Reshaping a helical minibinder against an SRPBCC family protein

A phenylalanine on one of the target's helices offered its ring to the binder, amid a largely nonpolar surface bordered by loops and a few polar side chains. The target was an SRPBCC family protein from Myxococcota, possibly a single domain of it, and the binder had 72 residues and three helices. All structures were computer models, and every effect on binding was predicted from them rather than measured.

Target sequence: MDIKADVTLAFPLDRVFSAYRDRLSEVTEHLPNIRRIQVLSREDAGDVVHLVNEWTGGGDIPKAALAVLKESMLRWTDYATWTTSTRSVAWRTEVGAFPGVVKSSGTNRFVEVPSGTRLEIRGTLVCDAAKLPGVPRLLAGGINPVVEKFLVGQVSVNSVEVAKALGKLLERDAARPS

Starting binder: GEPAYKLFMEVIEFLKNGEMTPKDVEEELKKAQKYEEEIESDDDDDEESEELKYFLAFIAALLFFFLQFQKQ

The two are predicted to dock like this:
Amino acid sequence: MDIKADVTLAFPLDRVFSAYRDRLSEVTEHLPNIRRIQVLSREDAGDVVHLVNEWTGGGDIPKAALAVLKESMLRWTDYATWTTSTRSVAWRTEVGAFPGVVKSSGTNRFVEVPSGTRLEIRGTLVCDAAKLPGVPRLLAGGINPVVEKFLVGQVSVNSVEVAKALGKLLERDAARPS
Amino acid sequence: GEPAYKLFMEVIEFLKNGEMTPKDVEEELKKAQKYEEEIESDDDDDEESEELKYFLAFIAALLFFFLQFQKQ
């Protein structure tokens, strides 16, 4: 199922691109539903930067969820290739606790516009419910689109909120004395 | 088992219809917790018990993501 979201930030292209690539872990103070974004690895290869980020979800978690959810189930890994010459990122997300059940990937583009920078988020998300125990393969075809539609909605909202949080970070920088 | 699959299908139906409230989500999470406790109290640590725990965890993760990204 397709992921599509657009967000415009009132800052220059290179500032938005560089902040998104380099300062993503700092935006969590503006993201109540994300506890941490941690850089696991970074490899600079000229025009390209390879980043692996671990995301830890969790705002207010209901007590009933804590009884069933392990900490590792709140984490997902983002594998990103940032290309400076194209002002773009190719990304792939893995949920290690549920291997092969949900896969998502895409490409985001940063485009200069009169009001600042437009972030164009494009990707796909695929659910394979047949990899869940107790789900008959015959019924998985009816389940997959429902889970995909739900998760695409959540990823789209999260992507917009992350971009807005980056905007708040940049606004705070502009107001801060050096 | 059958109670875990039944819970999963309830959650799938809620997601399909978009009618789940935060209270509905907490009730489904409580059902998942109860089934997890029932699995833990069984002395049978076989592969089926571990698969049921994994399945319940996936259901709980879906319900958790629903709560995290509700519209303001």

That ring, the target's Phe150, met the binder's first and third helices. Each step mutated the binder and was compared with the working design, the best found up to that point.

The first step combined Glu36Phe and Phe69Arg. Glu36, in the second helix, had grazed the target's Ala67 and Val68, while Phe69, in the third, lay against its Gln154 and Asn158. The pair was expected to help greatly and became the working design. Phe36 packed on Val68, and Arg69 lay along the target's Phe150 and Gly153, hydrogen bonding to the Phe150 backbone. A nonpolar ring beside valine and a donor near a carbonyl both made chemical sense, though their contributions could not be separated.

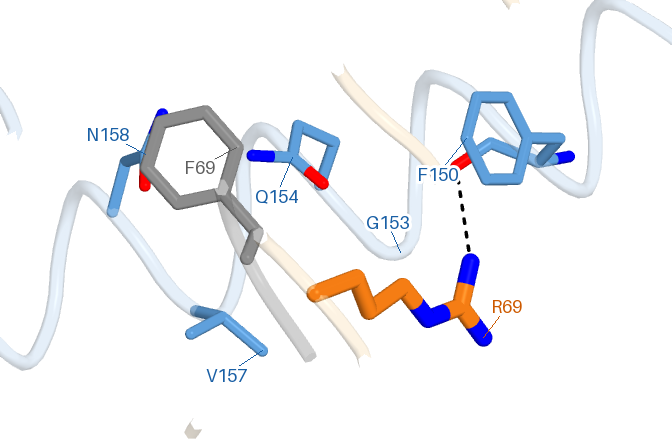
Phe69Arg beside the target's Phe150, Gly153 and Gln154, with the old side chain gray, the new one orange and target residues blue. Only one of the repeated predictions is pictured each time, with dashes for its possible hydrogen bonds; the text goes by what most predictions agree on, which may be fewer bonds.

Next came Tyr5Trp and Leu62Val. Tyr5, in the first helix, rested on the target's loop residues Val135 and Pro136, and Leu62, in the third, on its Phe150. The changes were predicted to hurt badly. Trp5 also reached the target's Leu139 and Val62 kept Phe150, but the binder's Phe8 and Met9 lost contacts. The larger ring may have displaced the first helix, or valine, a poorer helix former, may have unsettled the third.

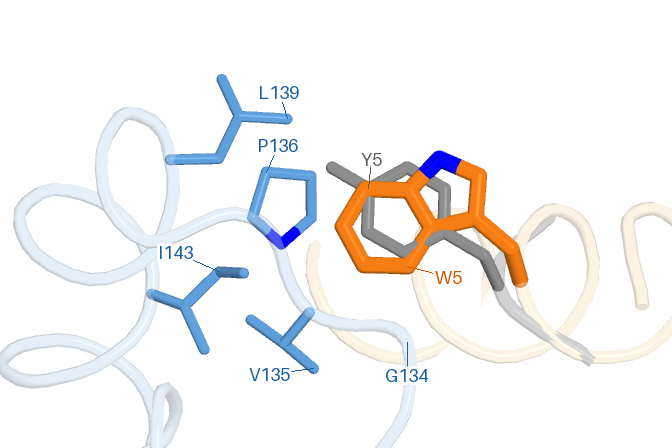
Tyr5Trp near the target's Val135, Pro136 and Leu139.

Phe58Leu and Leu62Ile altered the middle of the third helix, where Phe58 nestled among the target's Phe98, Val101, Val102 and Leu132, and Leu62 touched its Phe150. A large loss of binding was expected. Although Ile62 added Phe98, Leu58 reached neither valine, suggesting that this hollow needed the full ring.

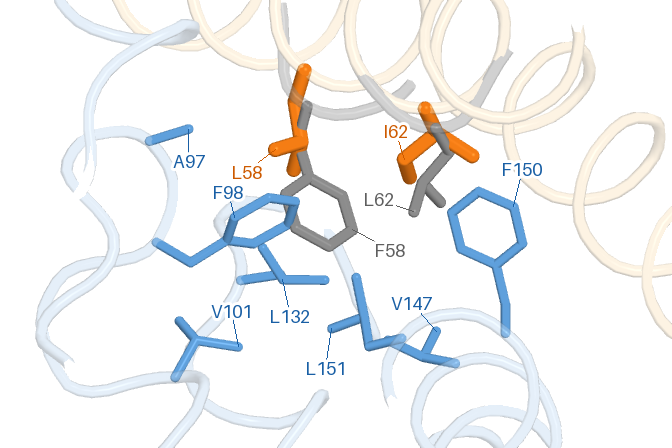
Phe58Leu and Leu62Ile among the target's Phe98, Val101, Leu132 and Phe150.

Met9Gln replaced a side chain packed on the target's Ile143, and Lys71Glu one that skimmed its Asp60. Together they were expected to hurt considerably. Gln9 found no steady partner, and Glu71 only brushed the target's Asn33. Lost nonpolar packing or a negative charge near Asp60 could have been responsible.

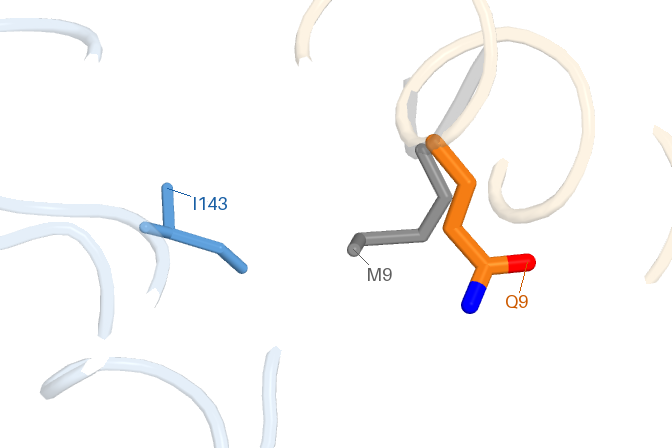
Met9Gln beside the target's Ile143.

In the second helix, Leu29 covered the target's Pro62 and Ala65. Leu29Ser was tried with Phe58Ile, at the ring in the Phe98 hollow, and predicted binding fell sharply. Ser29 touched the target's Ala64 and Ala65 but left Pro62, while Ile58 missed both valines. Both sites were probably underfilled.

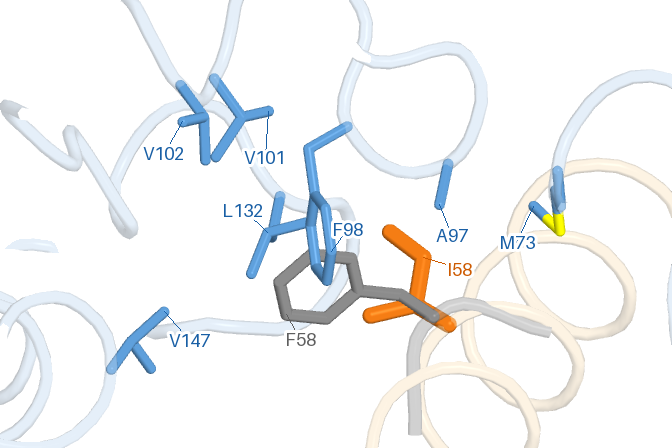
Phe58Ile near the target's Phe98, Val101, Val102 and Leu132.

Leu29Tyr enlarged the residue over the target's Pro62, and Phe36Leu shrank the one on its Val68. This combination was expected to hurt substantially. Tyr29 added the target's Ala64 and Leu36 its Ala67, but the binder's Leu67 left Pro62 and its Gln68 lost a hydrogen bond to the target's Asn33. The new shapes may have shifted the neighboring helix.

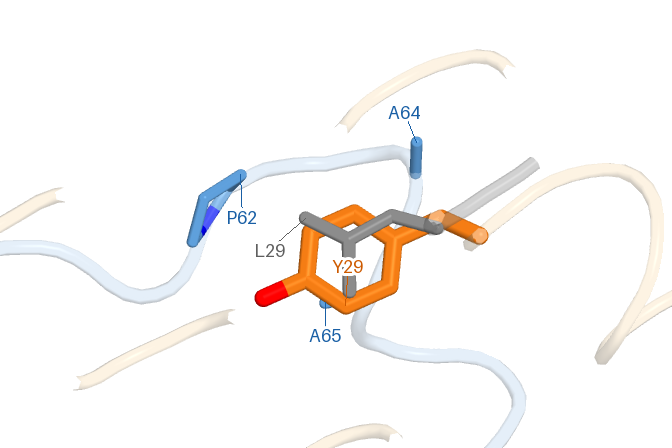
Leu29Tyr against the target's Pro62, Ala64 and Ala65.

Tyr5Phe removed a hydroxyl near the target's Val135 and Pro136, while Tyr54Ala removed a ring lying on its Phe98 and Pro133. Little change was predicted, and the working design stayed. Phe5 kept both partners and added Leu139; Ala54 retained only Phe98. Neither the hydroxyl at position 5 nor the ring at 54 seemed essential.

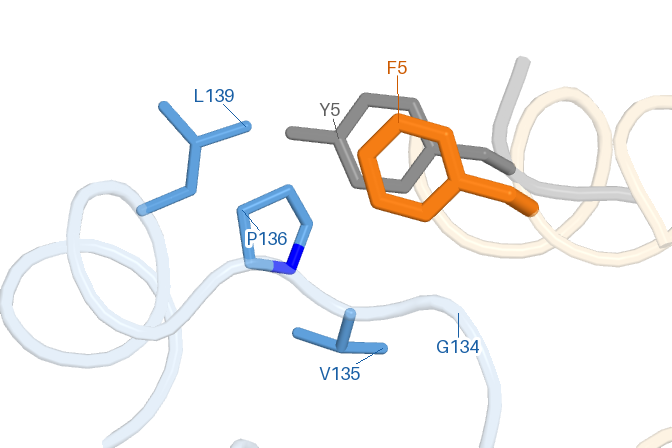
Tyr5Phe beside the target's Val135, Pro136 and Leu139.

The following step paired Leu56Arg with Phe64Met. Leu56 had hardly met the target's Val68, whereas Phe64 sat against its Ile61, Pro62 and Leu74. The variant was expected to bind far worse, and could not be placed reliably on the target. A charge near nonpolar surface or the loss of the ring might have been the cause.

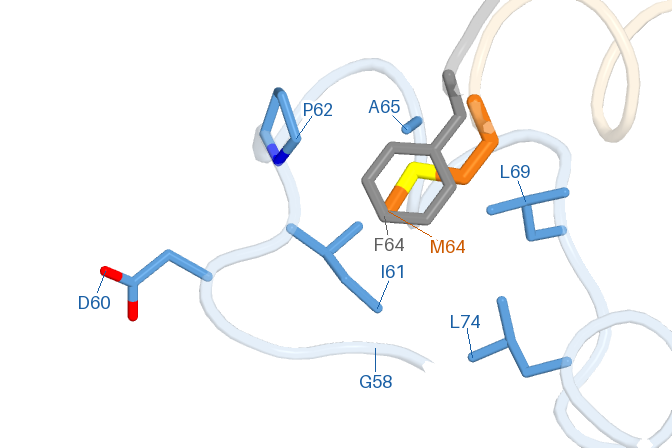
Phe64Met near the target's Ile61, Pro62 and Leu74.

Ile12Phe changed a residue resting on the target's Ile143 and Val146, and Arg69Asn shortened the one bonded to its Phe150 backbone. The prediction was that they would hurt severely. Phe12 added the target's Gly142, but the binder's Tyr5 and Phe8 slipped off Val135. Asn69 bonded to the target's Gln154 instead of Phe150. Crowding at 12 and insufficient reach at 69 were both plausible.

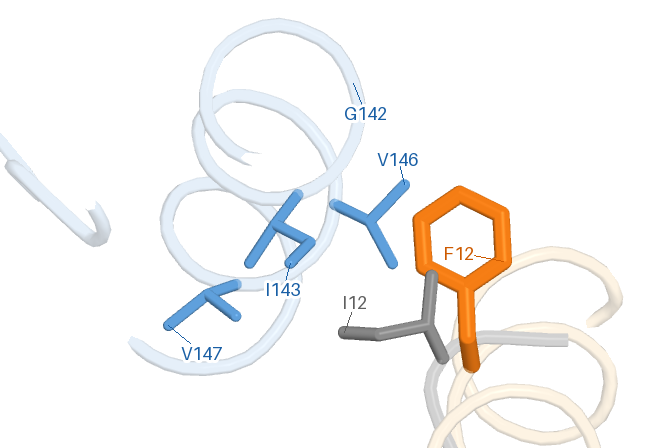
Ile12Phe against the target's Gly142, Ile143 and Val146.

Glu51Asp and Lys71Arg preserved the charges at either end of the third helix, where Glu51 touched the target's Pro133 and Lys71 grazed its Asp60. They were expected neither to help nor to hurt, and were not kept. Contacts were unchanged, as might be anticipated for similar residues at the rim.

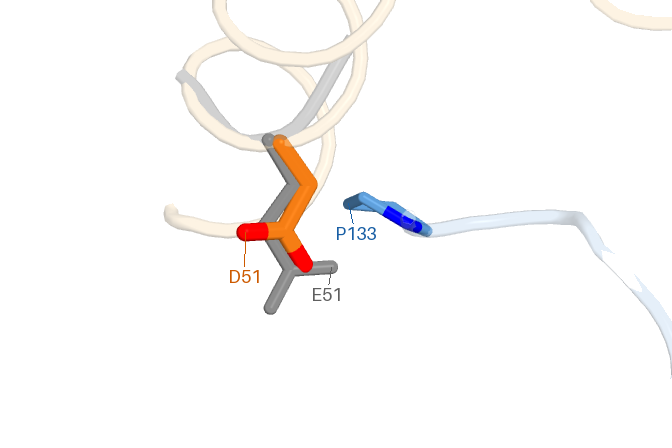
Glu51Asp beside the target's Pro133.

Leu15Tyr, at a residue packed on the target's Phe150, accompanied Phe58Met in the Phe98 hollow. Modelled binding suffered heavily, and no dependable arrangement emerged. Tyrosine may have been too bulky, or flexible methionine a poor substitute for a flat ring.

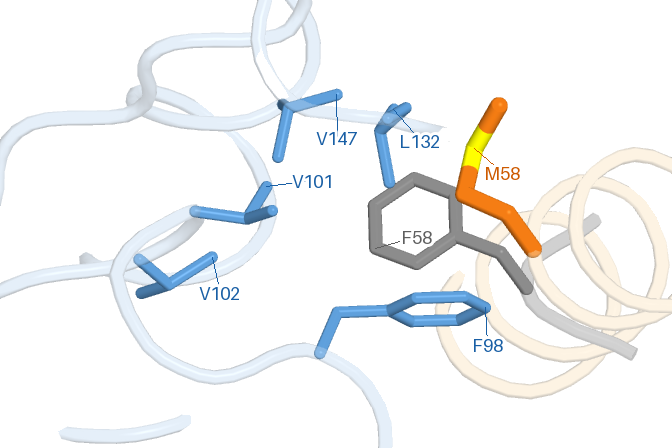
Phe58Met among the target's Phe98, Val101, Val102 and Leu132.

Phe8 bridged the target's Leu132, Val135 and Ile143. Phe8Ile was combined with Leu62Val, again beside the target's Phe150, and was expected in that pairing to hurt greatly. The binder's placement became uncertain. Both mutations put smaller, beta-branched residues into helices, possibly weakening both packing and fold.

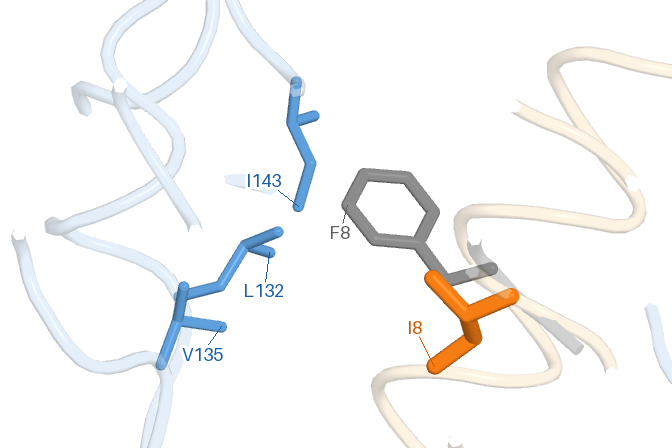
Phe8Ile near the target's Leu132, Val135 and Ile143.

Ile12Leu and Leu29Ile swapped isomers at the residues facing the target's Ile143 and Val146, and its Pro62 and Ala65, respectively. Predicted binding dropped steeply. With no trustworthy model of the complex, contacts could not explain the result, though branching evidently might matter even at constant size.

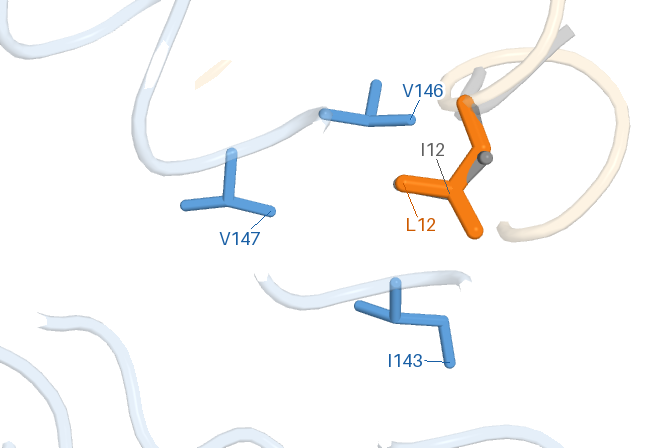
Ile12Leu beside the target's Ile143, Val146 and Val147.

Phe65Tyr added a hydroxyl to a ring lying on the target's Phe150 and Gln154. Gln68Lys, made with it, replaced an amide hydrogen bonded to the target's Asn33 and Gly58 backbone. These were expected to hurt badly, and the binder found no convincing position. Tyrosine may have lacked room, and lysine could not accept hydrogen bonds as glutamine could.

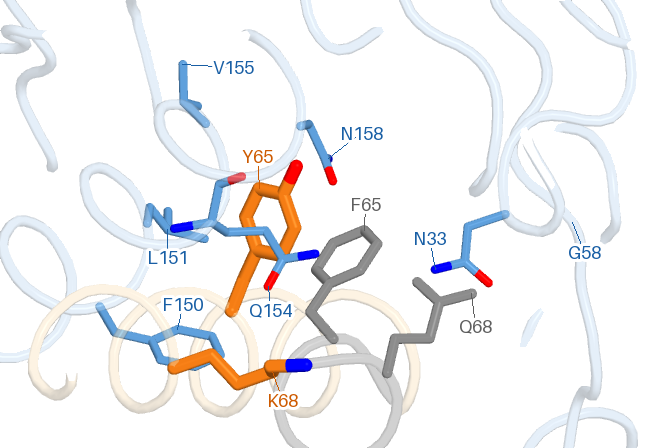
Phe65Tyr and Gln68Lys, laid onto the earlier design's pose, near the target's Asn33, Gly58, Phe150 and Gln154.

Tyr5Met and Phe65Gln replaced the rings on the target's Val135 and Pro136, and on its Phe150 and Gln154. The pair was expected to help, and it became the working design. Met5 held only Val135. Gln65 still packed on Phe150 and now hydrogen bonded to Gln154, which the binder's Arg69 also engaged, although Gln68 lost its bond to Asn33. Pairing amide with amide was a plausible source of the gain, but Met5 may have contributed.

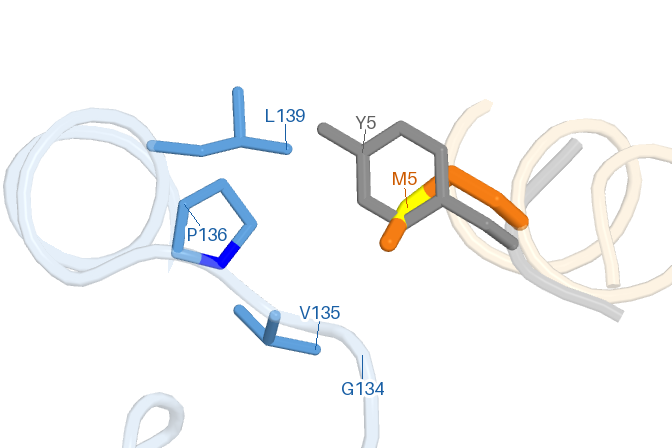
Tyr5Met near the target's Val135 and Pro136.

Tyr54Met and Phe64Leu exchanged the rings on the target's Phe98 and Pro133, and on its Ile61, Pro62 and Leu74. No appreciable effect was expected, and neither was carried forward. Met54 kept both partners and Leu64 only Ile61, while the binder's Lys71 formed a salt bridge with the target's Asp60. A ring at 64 thus seemed dispensable, unless the bridge compensated.

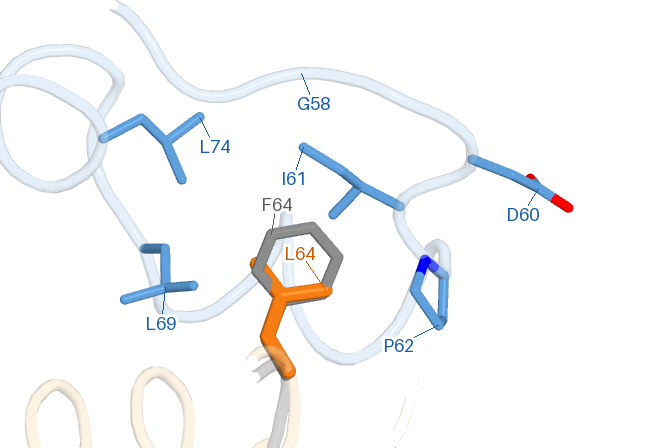
Phe64Leu near the target's Ile61, Pro62 and Leu74.

Phe8Tyr modified the ring spanning the target's Leu132, Val135 and Ile143, while Arg69Ala removed a side chain bonded to its Gln154. They were predicted to hurt a great deal. Tyr8 retained only Ile143, and Ala69 scarcely reached Gln154. A hydroxyl in nonpolar surroundings and the missing hydrogen bond could each have been costly.

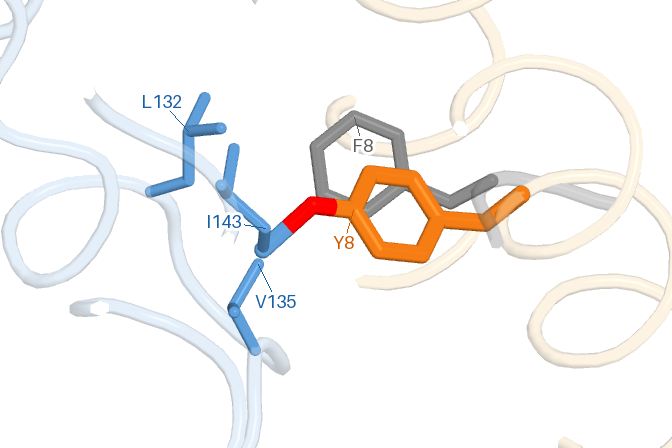
Phe8Tyr among the target's Leu132, Val135 and Ile143.

Glu13Ala changed a residue with no steady target partner, and Lys30Glu one that just brushed the target's Ala64. Expected binding stayed about level, and the working design stood. Neither replacement engaged the target further, which probably explained why even a charge reversal was tolerated.

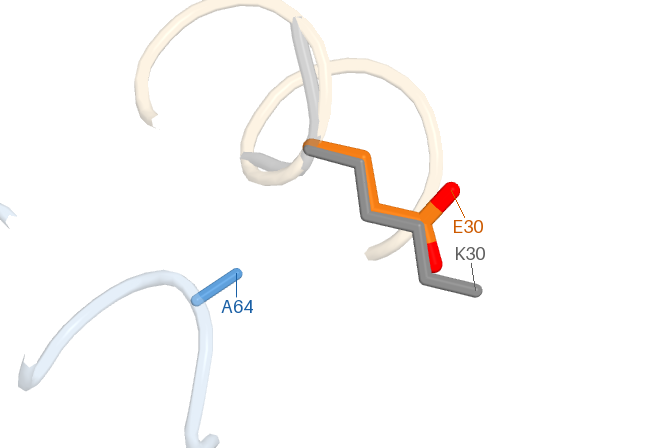
Lys30Glu beside the target's Ala64.

The best design overall carried Tyr5Met, Glu36Phe, Phe65Gln and Phe69Arg. It was predicted to bind far better than the starting binder, with a confidently modelled interface.

Final binder: GEPAMKLFMEVIEFLKNGEMTPKDVEEELKKAQKYFEEIESDDDDDEESEELKYFLAFIAALLFQFLQRQKQ

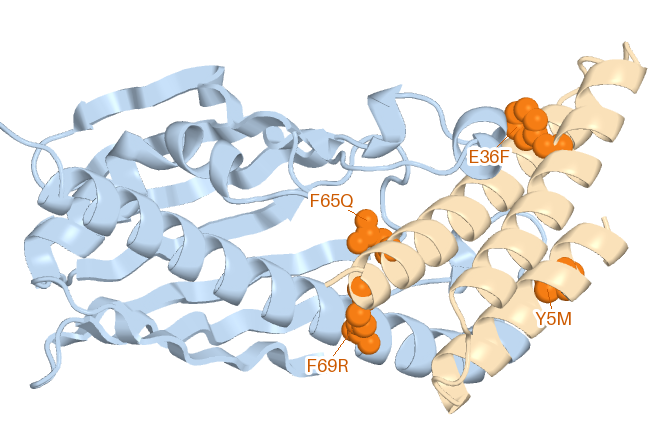
The final complex, with the target pale blue, the binder pale orange and side chains that differ from the start as orange spheres.

The predictions favored a closely fitted nonpolar center with a polar edge, although paired mutations left individual roles inferred. On the binder, they favored Phe58 in the target's Phe98 hollow, Phe8 across its Leu132, Val135 and Ile143, Met9 and Ile12 on its Ile143, and Leu15 and Leu62 near its Phe150. Leu29 and Phe36 suited the target's surface from Pro62 to Val68. At the edge, long hydrogen-bonding side chains were preferred: Gln65 and Arg69 for the target's Gln154, and Gln68 for its Gly58 backbone.

Binder positions 13, 30, 51 and 54 appeared tolerant, and 5 and 64 accepted some other nonpolar residues. The predictions argued against shrinking Phe58, altering Phe8, shortening Arg69, placing beta-branched residues at 62, or assuming that similar hydrophobic side chains were interchangeable in the center.